# Reading a minibinder's interface with a bacterial monooxygenase

The target is an antibiotic biosynthesis monooxygenase from Mycolicibacterium bacteremicum. Its site runs from a helix through a proline-rich stretch into a strand, offering nonpolar surface, exposed backbone and several charged side chains.

Target sequence: MSVTVLLELRFQPDAVDRAREVMGRALTDTRAFAGNVVTDVLIDEDDETHWIIYEVWESVDHDEAYRAFRAGEGKLTDLPPLLAAPPNKTRYTTSDV

Starting binder, with 63 residues and three helices: EEEFFETMREFVHSEETARRYIAWAYRYAEKHGMSPEEEREFIAEVIRVAIEILEAERRRAAQ

This is the structural model for those sequences.
Amino acid sequence: MSVTVLLELRFQPDAVDRAREVMGRALTDTRAFAGNVVTDVLIDEDDETHWIIYEVWESVDHDEAYRAFRAGEGKLTDLPPLLAAPPNKTRYTTSDV
Amino acid sequence: EEEFFETMREFVHSEETARRYIAWAYRYAEKHGMSPEEEREFIAEVIRVAIEILEAERRRAAQ
């Protein structure tokens, strides 16, 4: 059963252009990772430093395998220096309501 | 609280990012209304996790 992940990122005011570069490279790998159904970057129209990374994975196991990759060999070392706050990650299931 | 440590494990890789996460941990504790004792325990755990991550990163770099 697919799952949806929202990763909230808040960038420092002067880091947006660099964030686009870093995230563009990182998300190429994300979109290619086993089980990624879709990955989109949503940018708050009132605050360009506030992004939501919208991710759909084929299963919880696929999401967890991707997270393990990012905690180890796939760690994004260029991203944390650009952040103004800790990332916030929440996982959801889809409802037919 | 679990989400804080999940992202911490993904994003901490150096002493600099560990220090950022410790500073963020104080703000997180304030935002979530932790008592002084809860805050102390939370910060201690953040520091322990940061040390574990940095040791693991050092071992990877040595391979």

All structures and outcomes here come from computation, and none is measured by experiment. Each step edits the reference, the best binder so far, and is compared with it.

## Step 1: E10Q

Q: Binder Glu10, in the first helix, forms a salt bridge with target Lys89. Is E10Q predicted to be favourable or unfavourable for binding?

A: Neither; it looks neutral, and the reference stays. Gln10 rests against target Arg70 instead, which may offset the lost charge pair.

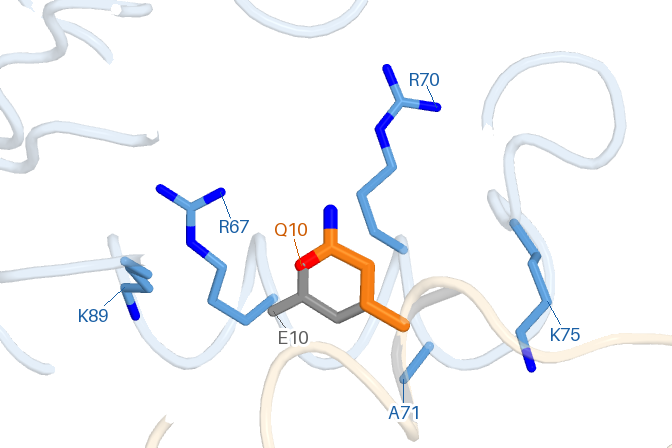
E10Q, with the old side chain in gray, the new in orange, and target Arg67, Arg70, Ala71, Lys75 and Lys89 in blue. Here and below, any dashes link polar atoms that lie close in one sampled model; some don't hold up in repeat predictions, and the text doesn't count them.

## Step 2: V12D

Q: Binder Val12, in a loop, hydrogen-bonds through its backbone to target Lys75. What's the predicted effect of V12D?

A: Negative, so valine stays. The variant cannot be placed reliably on the target; perhaps a charged side chain unsettles the loop.

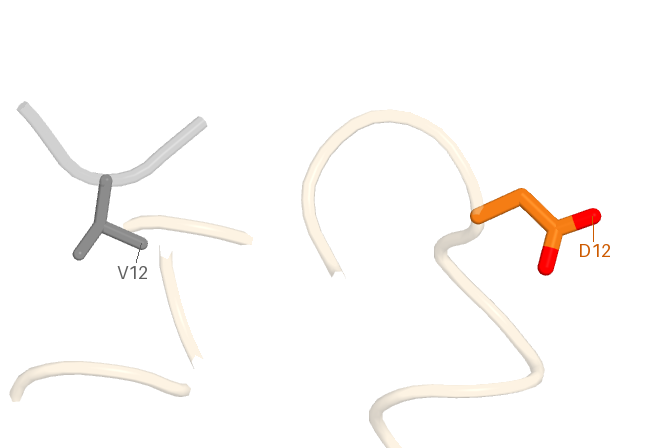
V12D laid onto the earlier pose, with no target residue close enough to draw.

## Step 3: R27H

Q: Binder Arg27, in the second helix, hydrogen-bonds to the backbone of target Ala84. How would modelled binding shift with R27H?

A: It would probably not shift, and the reference stands. His27 makes no lasting contact, and binder Trp24 also loses its hydrogen bond to target Ala84, suggesting that both bonds are dispensable.

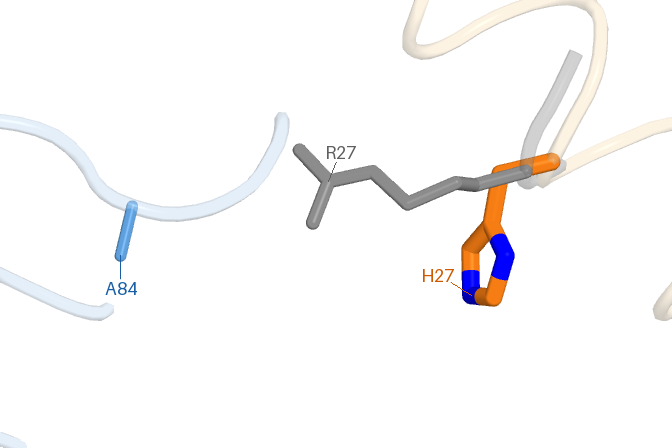
R27H beside target Ala84.

## Step 4: R9Y and Y21H

Q: The backbone of binder Arg9, in the first helix, bonds to target Lys75, while binder Tyr21, in the second, lies against target Pro86. Do R9Y and Y21H together make a weaker binder?

A: No, predicted binding is about unchanged, and neither edit is kept. Tyr9 retains the backbone bond, which needs no particular side chain, and His21 grazes target Pro87. Binder Glu10 gains a salt bridge to target Arg67 while binder Thr17 slips off target Pro80, so gains and losses may cancel.

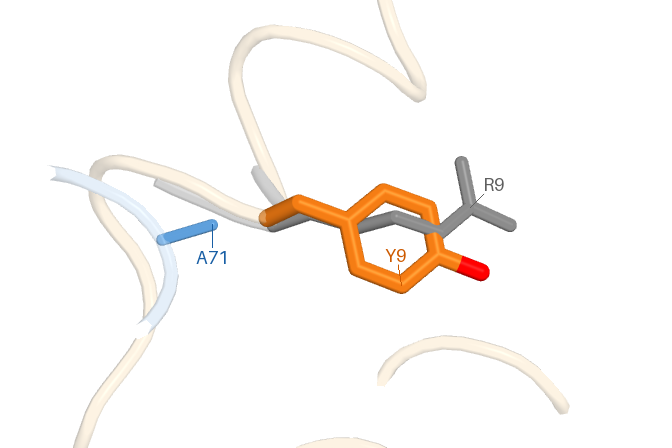
R9Y near target Ala71.

## Step 5: W24L

Q: Binder Trp24, in the second helix, covers target Leu83, Ala84, Ala85 and Pro86 and bonds to the Ala84 backbone. Is W24L favourable or unfavourable?

A: Unfavourable, by prediction, so tryptophan stays. No dependable bound arrangement emerges. Leucine is probably too small to cover the stretch that the broad indole ring spans.

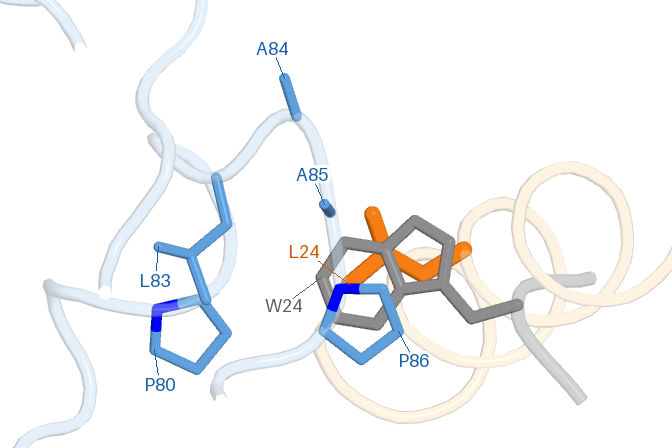
W24L with target Pro80 and Leu83 through Pro86.

## Step 6: E6W and W24I

Q: Binder Glu6, in the first helix, leans on target Lys89 and pairs with its charge; binder Trp24 covers target Leu83 through Pro86. What's the computed effect of E6W with W24I?

A: Negative, and both are dropped. The binder's placement becomes uncertain. Losing either the charge pair or the indole could be responsible, and this step cannot separate them.

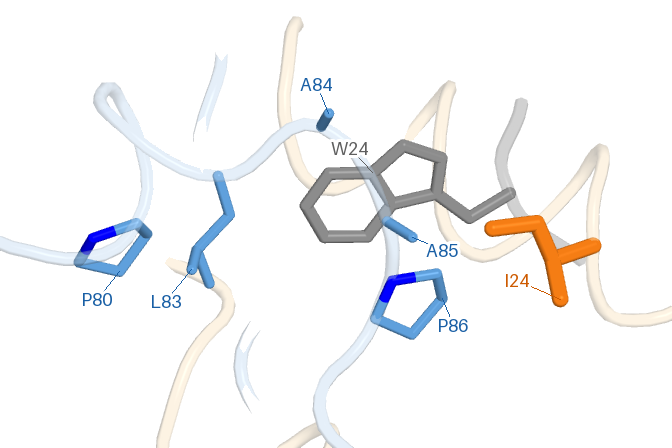
W24I with target Pro80 and Leu83 through Pro86.

## Step 7: E1M

Q: Glu1, at the binder's N-terminus, has no stable contact with the target. How would binding shift with E1M?

A: It is predicted to strengthen, and this variant becomes the reference. Met1 has no stable contact either, and binder Thr17 eases away from target Pro80. The contacts do not explain the gain.

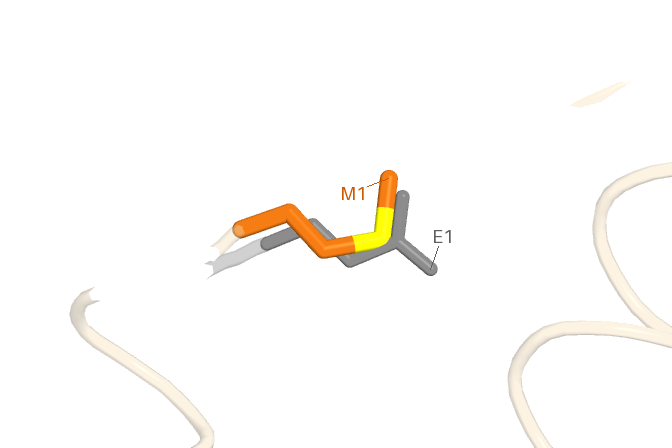
E1M, with no target residue close enough to draw.

## Step 8: T17Y

Q: Binder Thr17, in the second helix, now only brushes target Pro80. Does T17Y make a weaker binder?

A: Yes, weaker in the prediction, so threonine stays. The model finds no trustworthy placement, possibly because a bulky ring does not fit beside the proline.

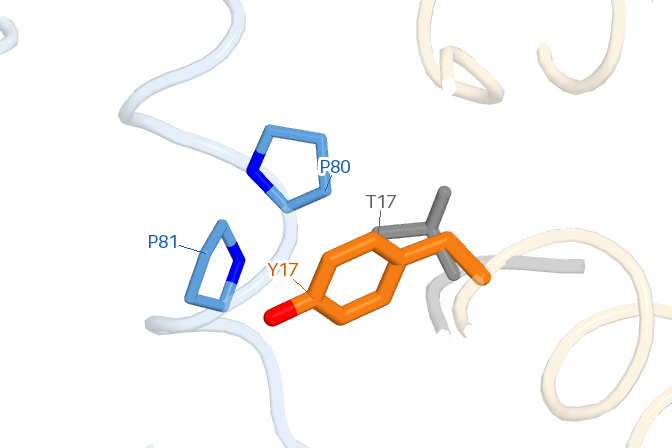
T17Y beside target Pro80 and Pro81.

## Step 9: E10M and S14D

Q: In this reference, binder Glu10 only skims target Arg67, Arg70, Ala71 and Lys75, and binder Ser14, in a loop, has no regular target partner. Is E10M with S14D favourable or unfavourable?

A: Favourable for predicted binding, and both join the reference. Met10 settles against target Arg67 and Arg70, while Asp14 remains without a partner. Binder Thr7 regains a hydrogen bond to the backbone of target Pro87, and binder Thr17 returns to target Pro80. Binder His13 leaves that proline, and binder Arg20 loses its bond to the backbone of target Pro81. Flexible methionine plausibly suits the arginines' hydrocarbon stems, but neither edit is tested alone.

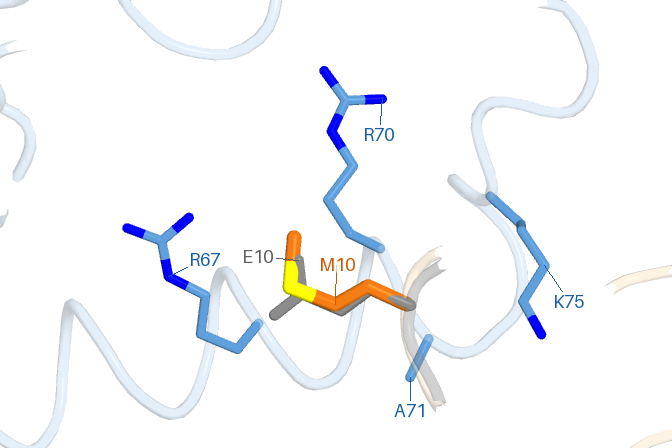
E10M among target Arg67, Arg70, Ala71 and Lys75.

## Step 10: E6Y

Q: Binder Glu6 still holds its salt bridge with target Lys89. What's the predicted effect of E6Y?

A: Negative, so glutamate stays. Tyr6 lies against target Arg67 and Lys89, but that apparently cannot replace the charge pair. Binder Arg20 also loses a bond to the backbone of target Pro80, and binder Arg60 leaves target Gly72.

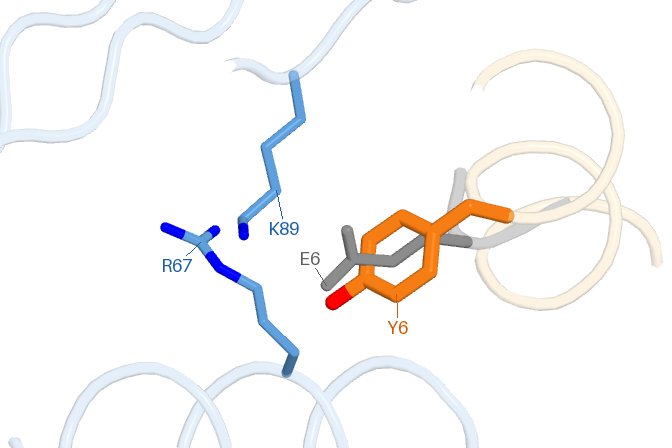
E6Y with target Arg67 and Lys89.

## Step 11: Y21I

Q: Binder Tyr21 rests on target Pro86. How would modelled binding shift with Y21I?

A: It would likely weaken sharply, and the edit is discarded. No reliable complex emerges. Aromatic rings often stack well on proline, and branched isoleucine probably cannot supply that flat face.

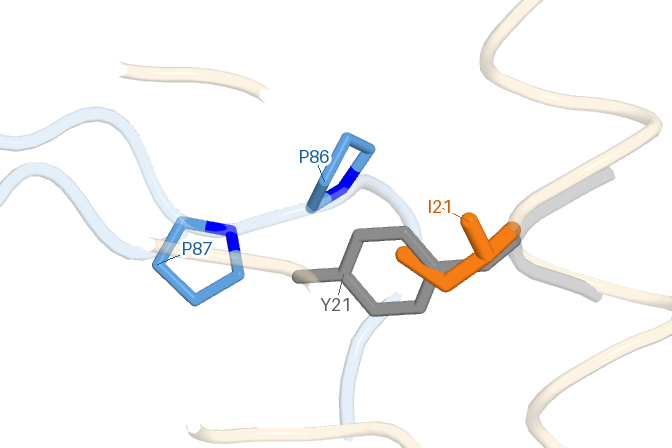
Y21I beside target Pro86 and Pro87.

## Step 12: V12N

Q: Binder Val12 reaches target Lys75 through a backbone hydrogen bond. Does V12N make a weaker binder?

A: Yes, predicted binding weakens, and valine remains. Asn12 keeps the bond, so the contacts offer no explanation. Since aspartate also fares worse, the loop may prefer a nonpolar or branched residue for its own shape.

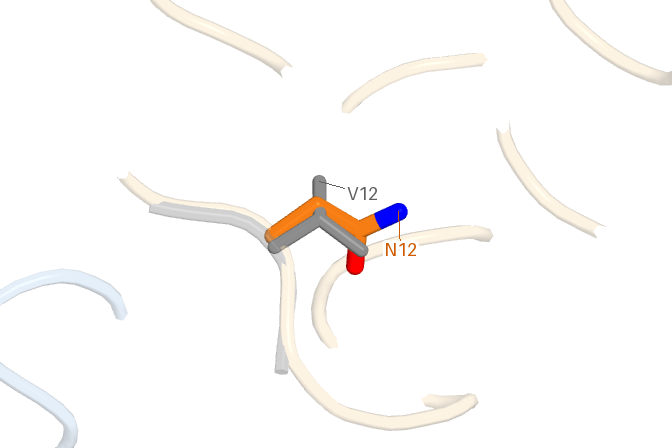
V12N, with no target residue near enough to show.

## Step 13: M10I and R60D

Q: Binder Met10 lies along target Arg67 and Arg70. Binder Arg60, in the third helix, touches target Gly72 and here forms a salt bridge with target Glu73. Is M10I with R60D favourable or unfavourable?

A: Unfavourable, as computed, and neither is kept. Ile10 retains both arginine contacts and adds target Ala71, while Asp60 loses hold of the target. Repulsion from target Glu73 is plausible, though isoleucine may share the blame.

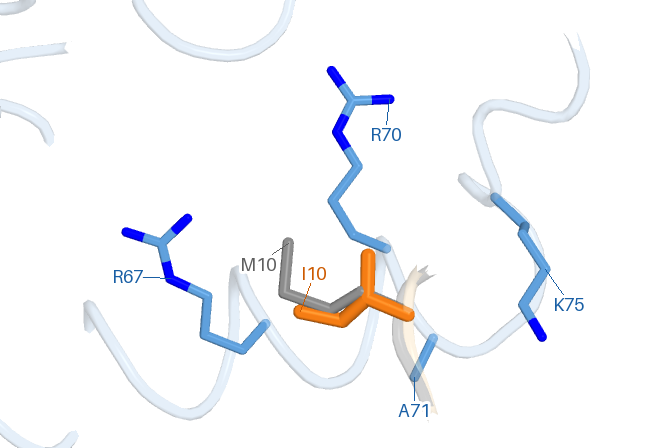
M10I among target Arg67, Arg70, Ala71 and Lys75.

## Step 14: M10Y

Q: Binder Met10 again starts against target Arg67 and Arg70. What's the predicted effect of M10Y?

A: Strongly negative, so methionine stays. Tyr10 meets target Arg67 and Ala71 but misses Arg70. Binder Glu6 stops leaning on target Lys89, and binder Arg20 trades a bond to the backbone of target Leu83 for one to Pro81. The rigid ring may disturb the fit well beyond its own position.

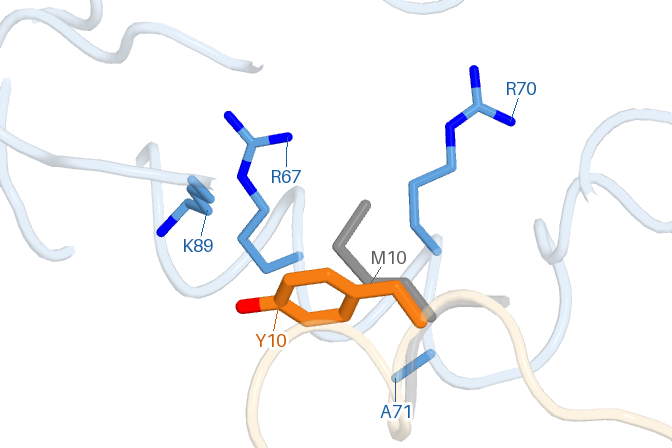
M10Y among target Arg67, Arg70, Ala71 and Lys89.

## Step 15: Y21L

Q: Binder Tyr21 still sits against target Pro86. How would binding shift with Y21L?

A: It is expected to weaken greatly, so tyrosine stays. As with isoleucine, the binder has no convincing placement. Histidine is tolerated alongside R9Y in step 4, which suggests that a flat ring matters more here than hydrophobicity.

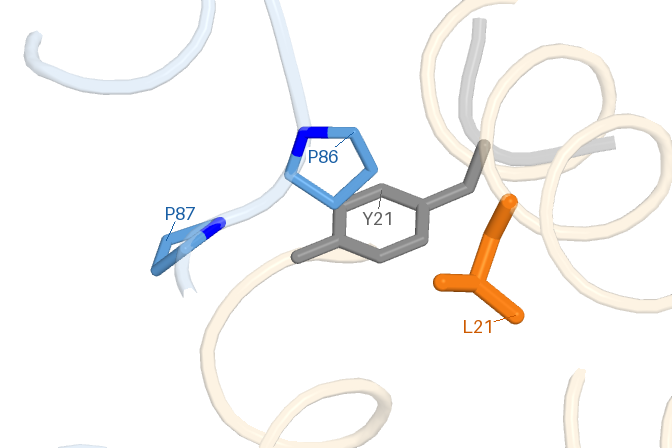
Y21L beside target Pro86 and Pro87.

## Step 16: I53V

Q: Binder Ile53, in the third helix, just grazes target Lys75. Does I53V make a weaker binder?

A: No, a stronger one by prediction, and it becomes the reference. Val53 makes the same glancing contact, leaving the gain unexplained. The smaller side chain might let the binder's helices settle differently.

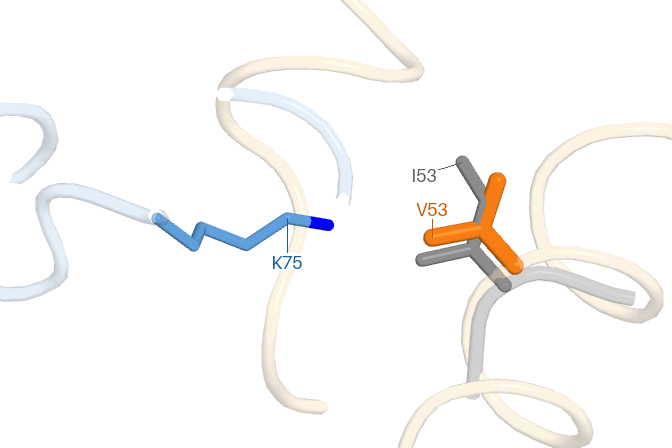
I53V near target Lys75.

## Step 17: T7L and R60L

Q: Binder Thr7, in the first helix, presses on target Pro87 and bonds to its backbone; binder Arg60 touches target Gly72. Is T7L with R60L favourable or unfavourable?

A: Highly unfavourable for predicted binding, and both are dropped. Neither leucine holds a target contact, and the binder shifts. Its Arg20 now meets target Gln12 and Ala84, and its Tyr21 meets target Ala85, but its Phe4 leaves target Pro86 and its Glu6 loses target Lys89. Removing threonine's hydroxyl may release the first helix, although R60L could also contribute.

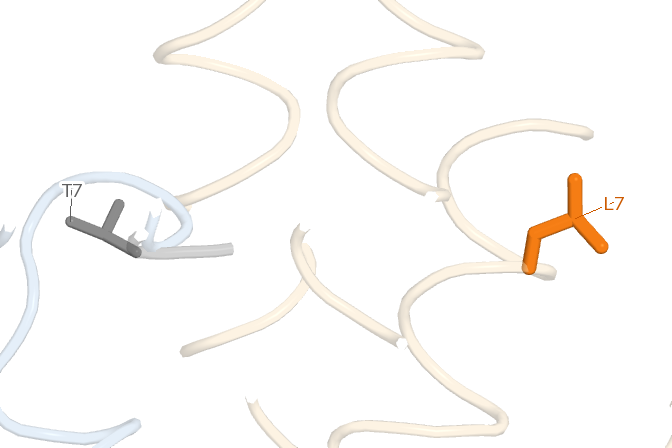
T7L, with the old binder laid onto the new pose and no target residue close enough to draw.

## Step 18: E6Y

Q: With Val53 now in the binder, its Glu6 still pairs with target Lys89. What's the computed effect of E6Y in this setting?

A: Negative, and the reference stands. Tyr6 again meets target Arg67 and Lys89 without a salt bridge, reinforcing the inference that the negative charge matters.

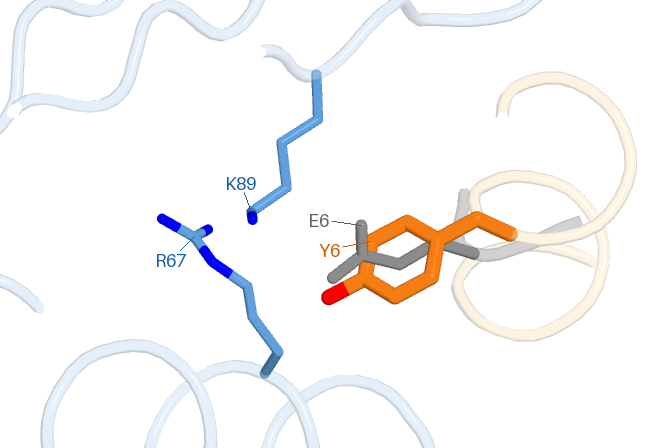
E6Y beside target Arg67 and Lys89.

## What this target wants

The best design carries E1M, E10M, S14D and I53V. It is predicted to bind far better than the start, with moderate confidence in the modelled interface.

Final sequence: MEEFFETMRMFVHDEETARRYIAWAYRYAEKHGMSPEEEREFIAEVIRVAIEVLEAERRRAAQ

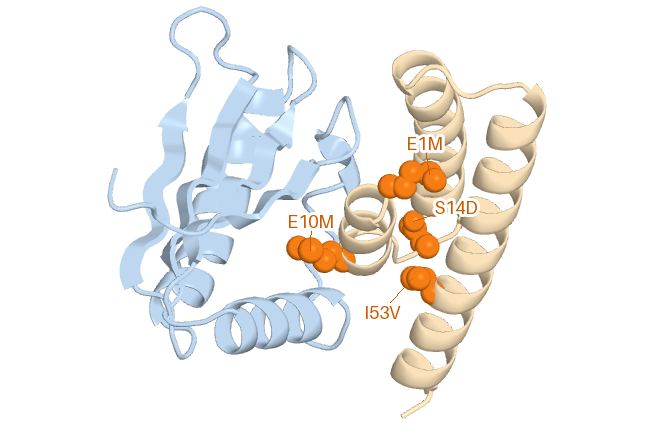
The final complex, with the target pale blue, the binder pale orange and side chains that differ from the start as orange spheres.

The predictions favour aromatic rings over the target's proline-rich stretch: binder Tyr21 on target Pro86, and binder Trp24 across target Leu83 to Pro86. The binder's Phe4 and Phe11 add to that cover, its Arg20 bonds to the target backbone, and its Glu57 pairs with target Lys75, though these four go untested.

Along the binder's first helix, the predictions favour acidic Glu6 opposite target Lys89 and flexible Met10 against target Arg67 and Arg70. Binder Thr7 and Arg60 also look worth keeping, on the evidence of paired edits only. Binder Met1 and Val53 are favoured for reasons the contacts do not reveal.

The binder edits to avoid, by these predictions, are aliphatic replacements for the rings at 21 and 24, tyrosine at 6, 10 or 17, and aspartate or asparagine at 12.